# A minibinder for a flavodoxin-like domain

The target was a flavodoxin-like domain-containing protein from the DPANN group.

Target sequence: MKSNPKILIVFYSRTGTTKKAVWAILNSLTSFIKSKKINVDIEEIIDTKDRSGAIGYLFAGKDATLKSLTRIKKSRYNSAKYDLIIIGTPVWAFTMSTPIRTYILQNKAKLNPSAKAAFFCTQGGSGSERTFREMEKVCGKKPVALLELTTKEVMQNLSEKKVRGFVERILM

Starting binder sequence: MEGLSPRARFAVEYLREKGEEELAETLEFVLEVARENHEEQDVYARALLREEFGISDEEFERRAAQ

The two are predicted to dock like this:
């Protein structure tokens, strides 16, 4: 990793669990950043389709199963300008969320060829391995680090050790 | 329907009894794919029964114990 990497964290969060995981990652990064002047930008992907409630959850599962795309709001940050992209998703139907699939497909040709990728996901109980395999396939980059968190780990603040290990791997 | 867990089957049948055909069809589709992949089926059924119809996990377990 460069001594002053530009890092982009891209994530989607339906109910806030993945967003809370982003805060845990950022807090861990901050403890390393102060002496290295690492630049971190955060892009929250906004799906224009309503995903609220149990009905929204069911149709989210259908869309993910079908590998559908959705309409997402325009990105604030240009993914081409980063040395590392960290992509985070809730697991839907054992794969990445539909907004994240859409983001990756829209942006993969723009990524700096030398940029590194890292992935994280939040899950209710299973599906992380398949999710990461499909993210690698769609993104076209082998991740330098992976982080799997359960909803319980995130919501009960039990993620600190896993998150620190992930951050240490991406900053190596 | 065949190979669905008891909770998944109950949820699909309940939705149809309530006239929720699109939800029932959607739930069956997602569950069929999960079954074909030997994966967990119950997460969607639990959420729909609890949040949309007020049938808690505990209430389902009581009915199933009958």
């Amino acid at each position: 990793m460069k001594s002053n990497p530009k890092i982009l964290i891209v994530f989607y969060s339906r109910t806030g669990t993945t967003k809370k995981a982003v805060w845990a990652i950022l807090n861990s990064l901050t403890s390393f950043i102060k002496s290295k002047k690492i630049n971190v930008d955060i892009e929250e992907i906004i799906d224009t389709k309503d995903r609220s409630g149990a009905i929204g959850y069911l149709f989210a599962g259908k869309d993910a199963t079908l590998k559908s795309l959705t309409r997402i709001k325009k990105s604030r940050y240009n993914s081409a300008k980063y040395d590392l992209i960290i992509i985070g998703t809730p697991v839907w139907a054992f794969t990445m969320s539909t907004p994240i699939r859409t983001y990756i497909l829209q942006n993969k040709a723009k990524l700096n060829p030398s940029a590194k990728a890292a992935f994280f996901c939040t899950q209710g109980g299973s599906g992380s391995e398949r999710t990461f395999r499909e993210m690698e396939k769609v993104c076209g980059k082998k991740p330098v680090a992976l982080l799997e968190l359960t909803t319980k780990e995130v919501m009960q603040n039990l993620s600190e050790k896993k998150v620190r290990g992930f951050v240490e791997r991406i900053l190596m | 329907m065949e190979g669905l867990s008891p909770r998944a089957r109950f949820a699909v049948e309940y939705l149809r009894e309530k006239g929720e055909e699109e939800l029932a069809e959607t739930l069956e589709f997602v569950l069929e794919v999960a079954r074909e992949n030997h994966e967990e089926q119950d997460v969607y059924a639990r959420a729909l029964l609890r949040e949309e119809f007020g049938i808690s996990d505990e209430e389902f377990e009581r009915r199933a114990a009958q």

All structures and binding outcomes here came from computational prediction, and none was measured in an experiment.

## Trial 1

T26M/L27I was predicted to bind worse than the starting design, which served as the template, the best design so far. On the binder's second helix, T26 had rested against target L58, F59 and K62, and L27 against target L58. The variant could not be placed reliably. A longer chain at 26 or a branch nearer the backbone at 27 may have spoiled the fit, although both new residues were hydrophobic.

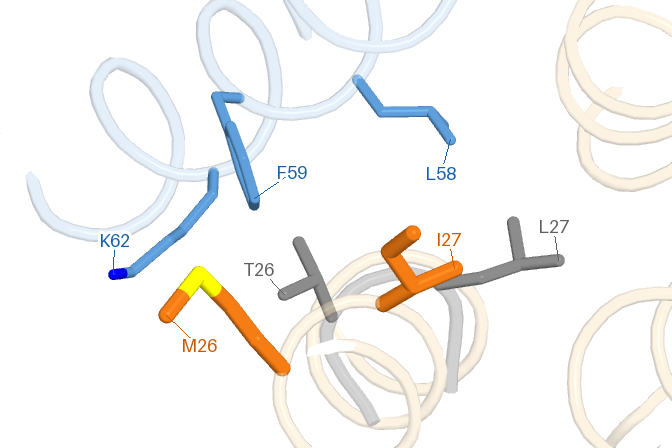
T26M/L27I beside target L58, F59 and K62, with old side chains in gray, new ones in orange and target residues in blue. Dashes in these pictures mark polar contacts in a single prediction; the discussion ignores those that don't recur across predictions.

## Trial 2

L27T/A47L was computed to be unfavorable. Threonine put a shorter, polar side chain where binder L27 had met target L58, while leucine added bulk on the third helix, where A47 had only grazed target A54 and Y57. Lost hydrophobic contact and crowding were both plausible, but the binder's position was too uncertain to tell.

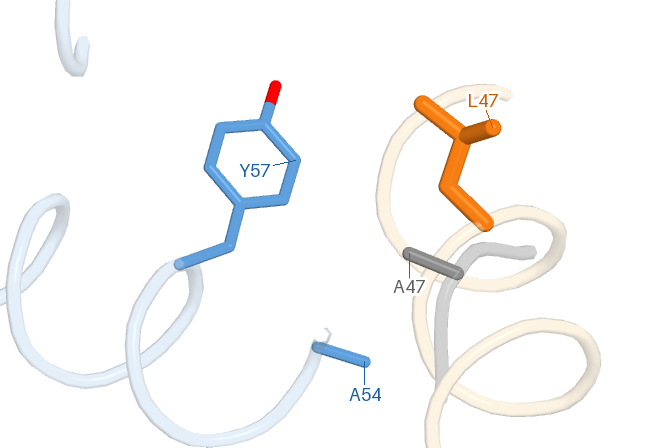
A47L near target A54 and Y57, with the variant superimposed on the template's pose.

## Trial 3

With E22M/L48E, predicted binding worsened. Binder E22 had lain against target F59, and L48 against target A54. No dependable complex emerged. Methionine should suit an aromatic neighbor, so the charge introduced at a nonpolar contact by L48E was the likelier cause, though neither edit was tried alone.

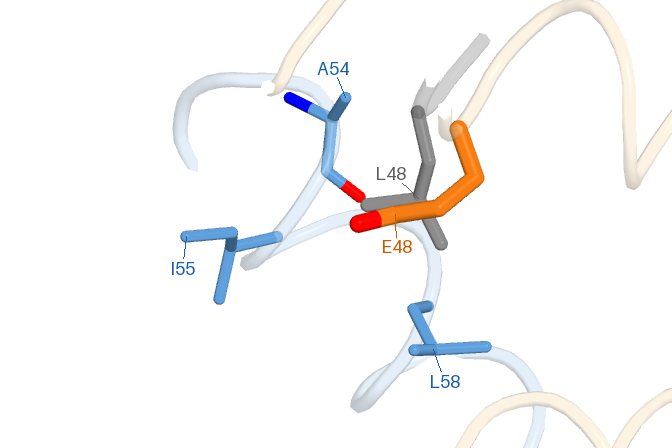
L48E near target A54, I55 and L58, with the variant overlaid on the template's pose.

## Trial 4

V30I/E52Q was predicted to bind better and became the template. On the second helix, I30 kept valine's contacts with target L58 and K62 and also reached G61 and A93. Glycine has no side chain, so it plausibly left room for the extra carbon. On the third helix, E52 had touched target I55, whereas neutral Q52 lay against A54 and Y57 and hydrogen-bonded to the A54 backbone.

The whole binder shifted as well. Among other changes, its Y44 gave up target L58 and gained F94, and its E40 formed a salt bridge with target R130. The gain could not be assigned to either edit.

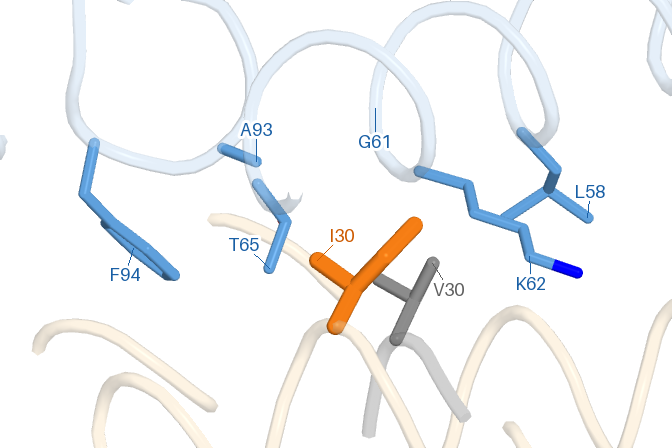
V30I among target L58, G61, K62, T65, A93 and F94.

## Trial 5

E20L/E40D was computed to be favorable, and both loop edits were carried forward. Binder position 20 had no lasting contact with the target before or after. E40 had touched target F94 and S126 and paired with R130, while the shorter D40 merely brushed F94. Binder E39 took up contact with F94 as V33 lost it. These contacts did not explain the improvement, which came despite the loss of a salt bridge.

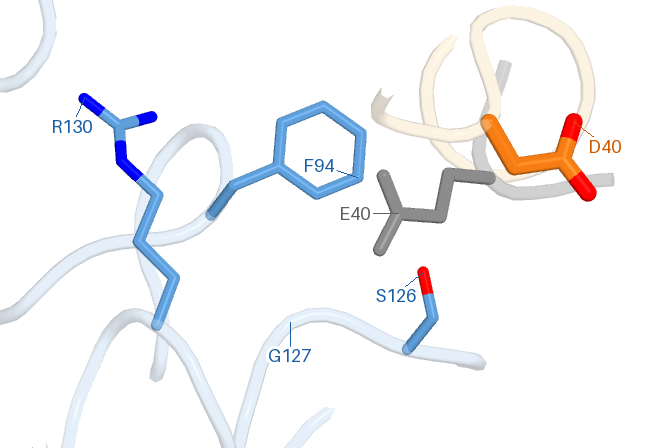
E40D near target F94, S126, G127 and R130.

## Trial 6

L27M/F53I was predicted to bind far worse. Binder L27 had sat against target L58, and F53, on the third helix, against target A54. The variant found no well-defined placement. Both edits kept the residues hydrophobic, which suggested that shape mattered at one or both positions, either for the interface or for the binder's own fold.

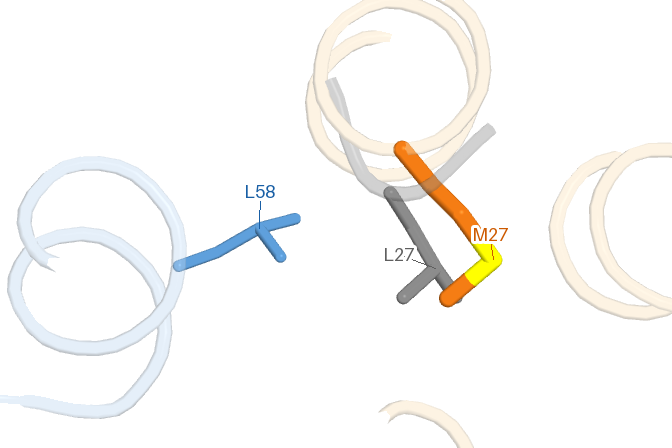
L27M beside target L58.

## Trial 7

I30L/E39R was computed to be strongly unfavorable. Binder L30 still met target L58 and G61 but lost isoleucine's contact with K62. In the loop, R39 kept target F94 and added S126. Binder V33 and N37 gained F94, while Y44 lost both A93 and F94. Leucine's different branching may have unseated the helix, or the new positive charge may have been unwelcome near target R130.

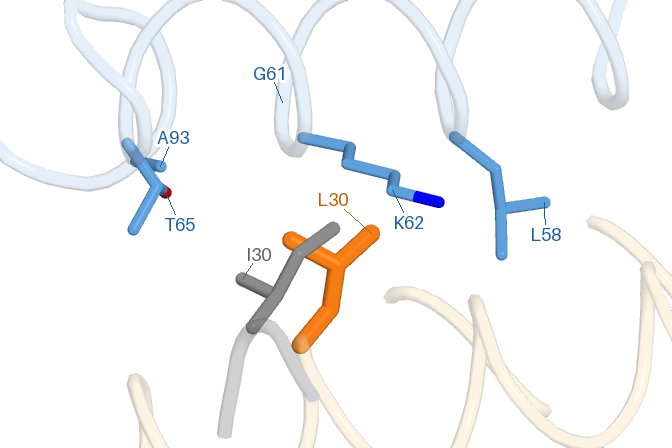
I30L among target L58, G61, K62, T65 and A93.

## Trial 8

L23F alone made predicted binding much worse. On the second helix, phenylalanine touched target I55 and L58 just as leucine had. However, binder I30 lost L58, and a new backbone hydrogen bond between binder N37 and target R130 did not compensate. The rigid ring probably displaced the helix enough to loosen the packing two turns away.

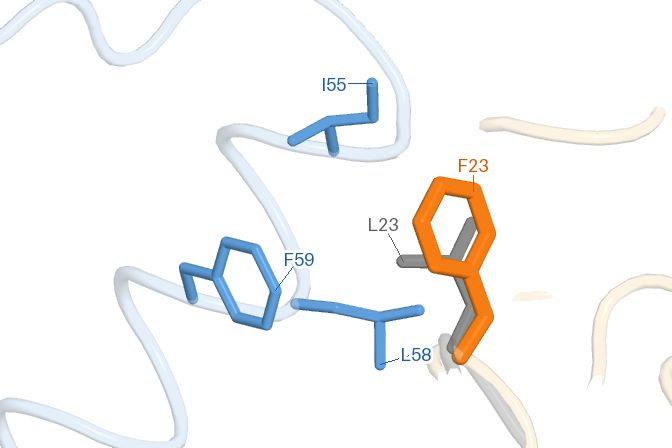
L23F beside target I55, L58 and F59.

## Trial 9

D40E/E51A was predicted to bind far worse. Restoring glutamate to the binder's loop recovered the contacts with target F94 and S126 and the salt bridge to R130, while binder E39 lost F94. On the third helix, alanine gave up the faint contacts of E51 with target R14 and Y57. The contacts did not account for so large a loss. As in trial 5, the design with the salt bridge fared worse, though a second edit was present each time.

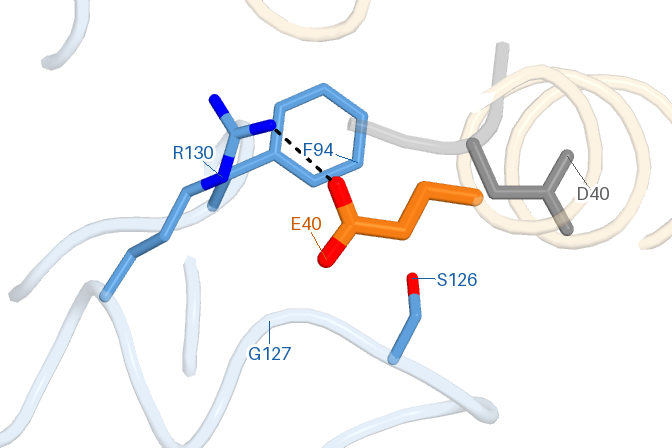
D40E near target F94, S126, G127 and R130.

## Trial 10

The single edit I30E was computed to be highly unfavorable. Binder I30 had nestled against target L58, G61 and K62, and with glutamate the complex could no longer be modelled reliably. Burying a carboxylate there probably cost more than any attraction to the target's lysine could repay.

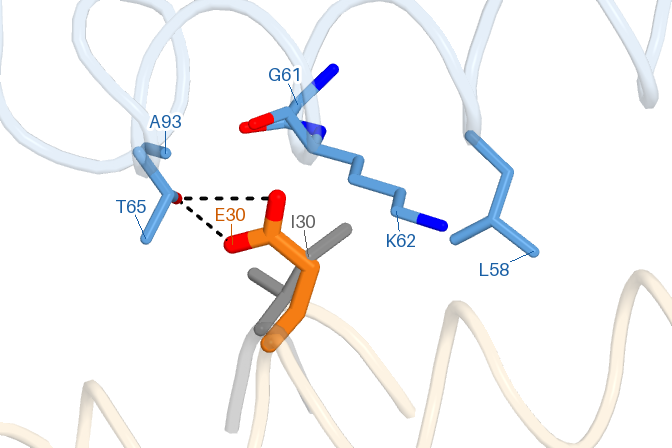
I30E among target L58, G61, K62, T65 and A93.

## Trial 11

T26A/L49M left predicted binding about the same, and the template was kept. Binder T26 had leaned on target L58 and K62, whereas alanine only skimmed these and F59. Binder L23 gained F59, and position 49 on the third helix stayed clear of the target. Threonine's hydroxyl therefore seemed dispensable, and shedding it may have offset the looser fit.

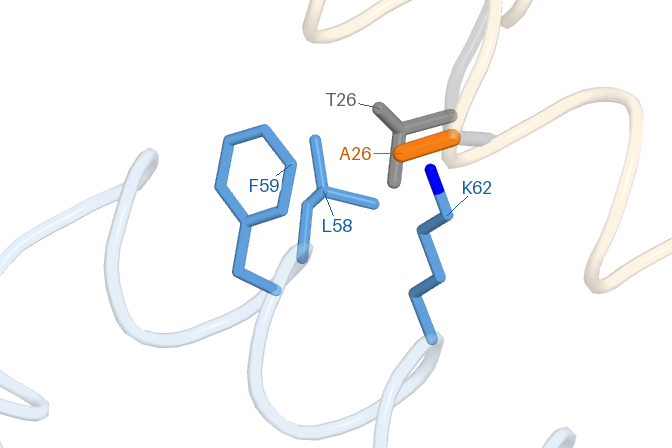
T26A beside target L58, F59 and K62.

## Trial 12

For L23Y/Y44M, the prediction was much worse binding. Binder L23 had met target I55 and L58, and Y44, on the third helix, had spanned target Y57, A93 and F94. The variant had no trustworthy pose. Methionine removed a ring from aromatic surroundings, but a ring at 23 had already been costly on its own, so the importance of Y44 remained unsettled.

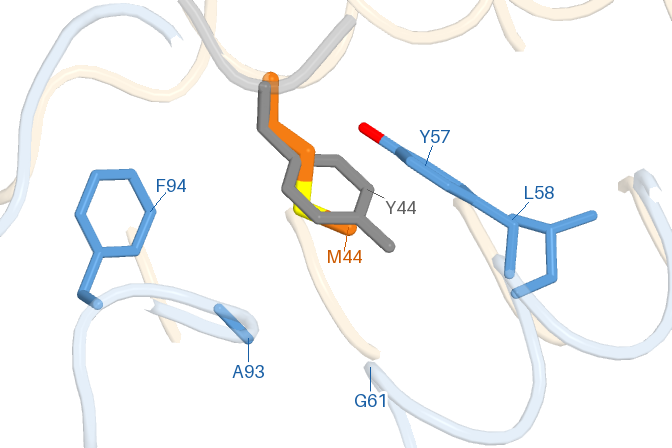
Y44M among target Y57, L58, G61, A93 and F94.

## Trial 13

T26V was predicted to bind better and became the template. Valine has nearly the shape of threonine, with a methyl in place of the hydroxyl. It kept the contacts with target L58 and K62 and added F59, while binder L23 also gained F59 and E51 settled against target Y57. The site appeared to prefer a compact nonpolar group that filled it more fully than alanine had.

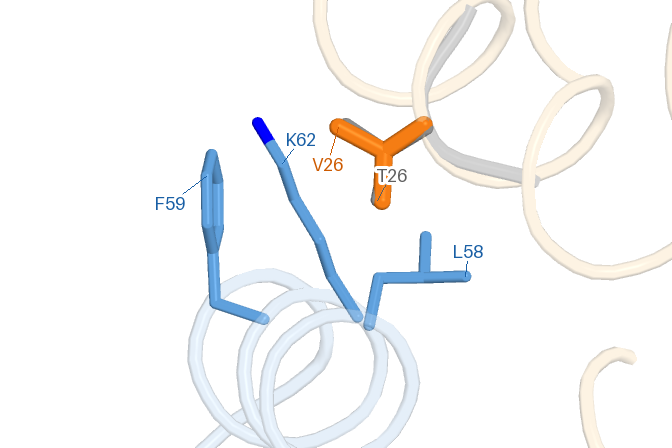
T26V beside target L58, F59 and K62.

## Trial 14

E13R/A47N was computed to be favorable, and both edits entered the template. Position 13, on the binder's first helix, made no consistent target contact with either residue. A47 had hardly reached target Y57, whereas N47 hydrogen-bonded to the backbone of target G124. A small amide suits an exposed, glycine-rich loop, so this bond was the more direct explanation, although an indirect effect of R13 could not be excluded.

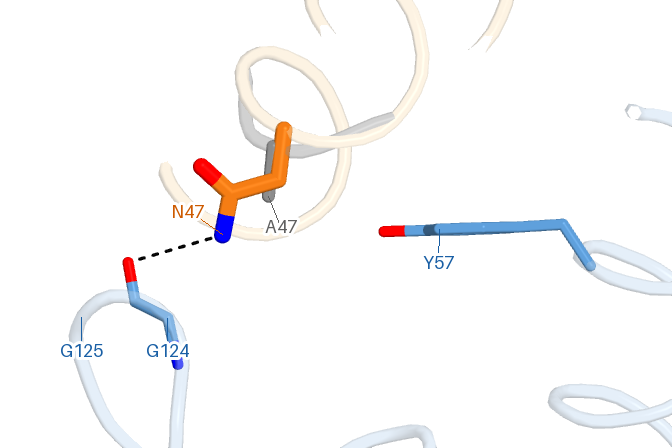
A47N near target Y57, G124 and G125.

## Trial 15

I30Y/L48Y was predicted to bind far worse. Binder I30 had fitted against target L58, G61 and K62, and L48 against target Y57 and L58. With both tyrosines, the binder's placement became uncertain. One or both rings were probably too large for the space around the target's helix.

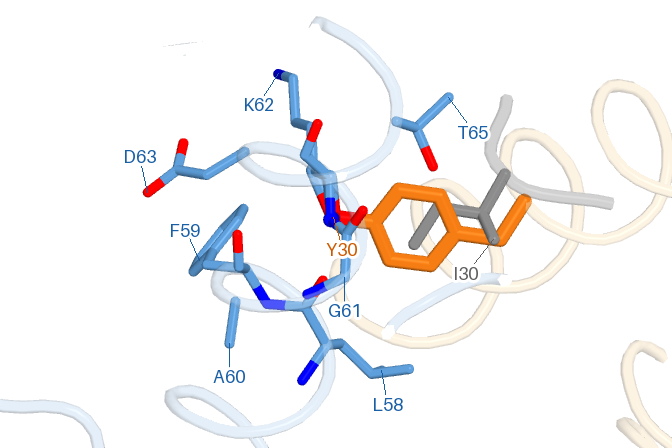
I30Y beside target residues L58 through D63 and T65.

## Trial 16

L15Q/A34R was computed to be very unfavorable. On the first helix, binder L15 had made only glancing contact with target L58, while A34, on the second, had sat against target F94. No credible binding arrangement remained. Glutamine may have weakened the binder's core, or arginine may have been too long for the space beside F94.

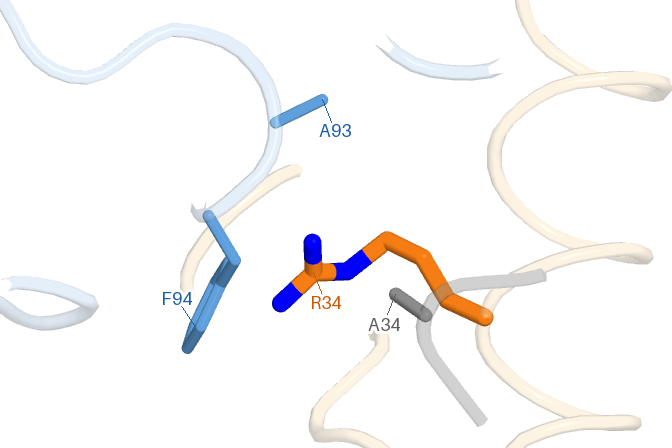
A34R near target A93 and F94.

## Trial 17

F29S/I30Y sharply worsened predicted binding. Binder F29 had covered target K62, T65 and L66, next to the contacts of I30 with L58, G61 and K62. The variant could not be positioned with confidence. Serine removed a broad nonpolar surface and tyrosine may have crowded the neighboring site, and either could have sufficed.

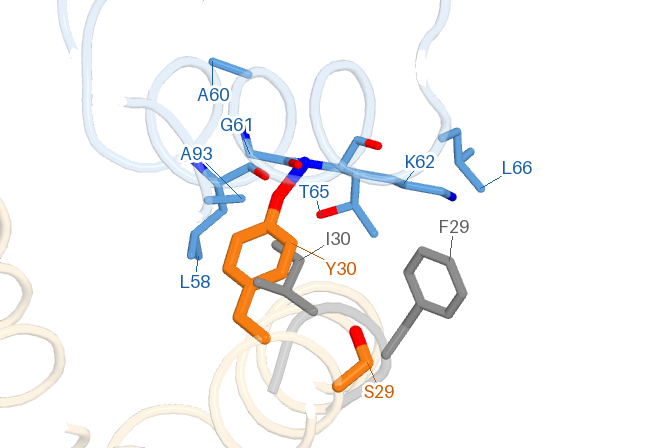
F29S/I30Y among target L58, A60, G61, K62, T65, L66 and A93.

## Trial 18

L23W/A34D was predicted to bind much worse. Binder W23 kept target I55 and L58 but exchanged F59 for A54. D34 traded alanine's contact with target F94 for a salt bridge to R130. Binder D40 gained F94 and a hydrogen bond to target S126, while E39 lost F94 and R130. As with L23F, binder I30 lost target L58, suggesting that a ring at 23 again disturbed packing that new polar bonds could not replace.

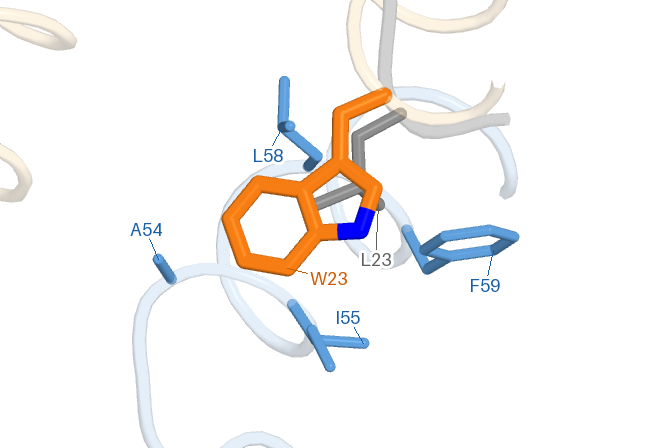
L23W beside target A54, I55, L58 and F59.

## Trial 19

E39Q was computed to be essentially neutral, so the template stood. In the binder's loop, glutamine lay against target F94 and R130 just as glutamate had. The negative charge apparently contributed little, even beside an arginine.

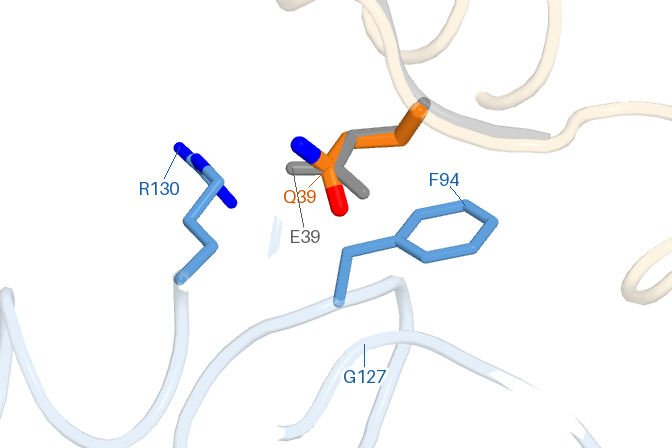
E39Q near target F94, G127 and R130.

## The resulting design

The best design was the template from trial 14, carrying E13R/E20L/T26V/V30I/E40D/A47N/E52Q. It was predicted to bind far better than the starting design, and its interface was modelled with confidence.

Final binder sequence: MEGLSPRARFAVRYLREKGLEELAEVLEFILEVARENHEDQDVYARNLLREQFGISDEEFERRAAQ

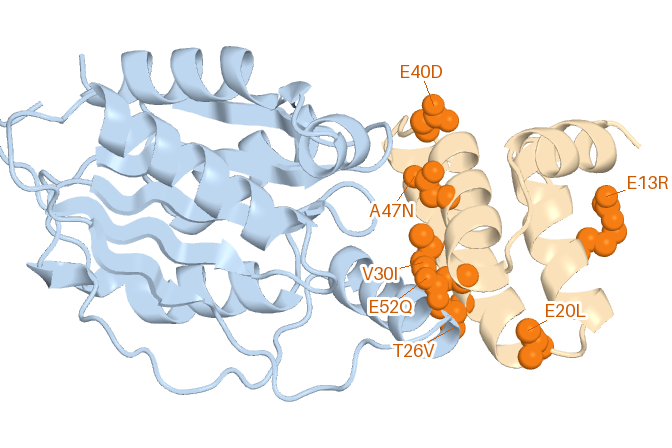
The final complex, with the target in pale blue, the binder in pale orange and side chains that differ from the start as orange spheres.

## What the target wanted from a binder

The predictions favored a closely fitted hydrophobic face on the binder's second helix, set against target I55, L58, F59, G61, K62, T65 and L66. Single edits gave the clearest evidence: leucine over phenylalanine at 23, valine over threonine at 26, and isoleucine over glutamate at 30. Binder L27 and F29 completed this face, and every variant that replaced them fared worse, though always with a second edit.

On the third helix, the favored design held Y44 against target Y57, A93 and F94, and L48 against Y57 and L58. The neutral amides of N47 and Q52 bonded to the target backbone at G124 and A54, each having arrived in a favorable pair of edits. Beside target F94, the binder kept a small A34 and a short D40, and accepted glutamate or glutamine at 39.

The predictions argued against aromatic rings at 23 and a charge at 30 and, less directly, against tyrosine at 30 and charged residues at 34 or 48. Salt bridges to target R130 brought no evident reward, and matching the shape of the nonpolar surface around target L58 appeared to matter more.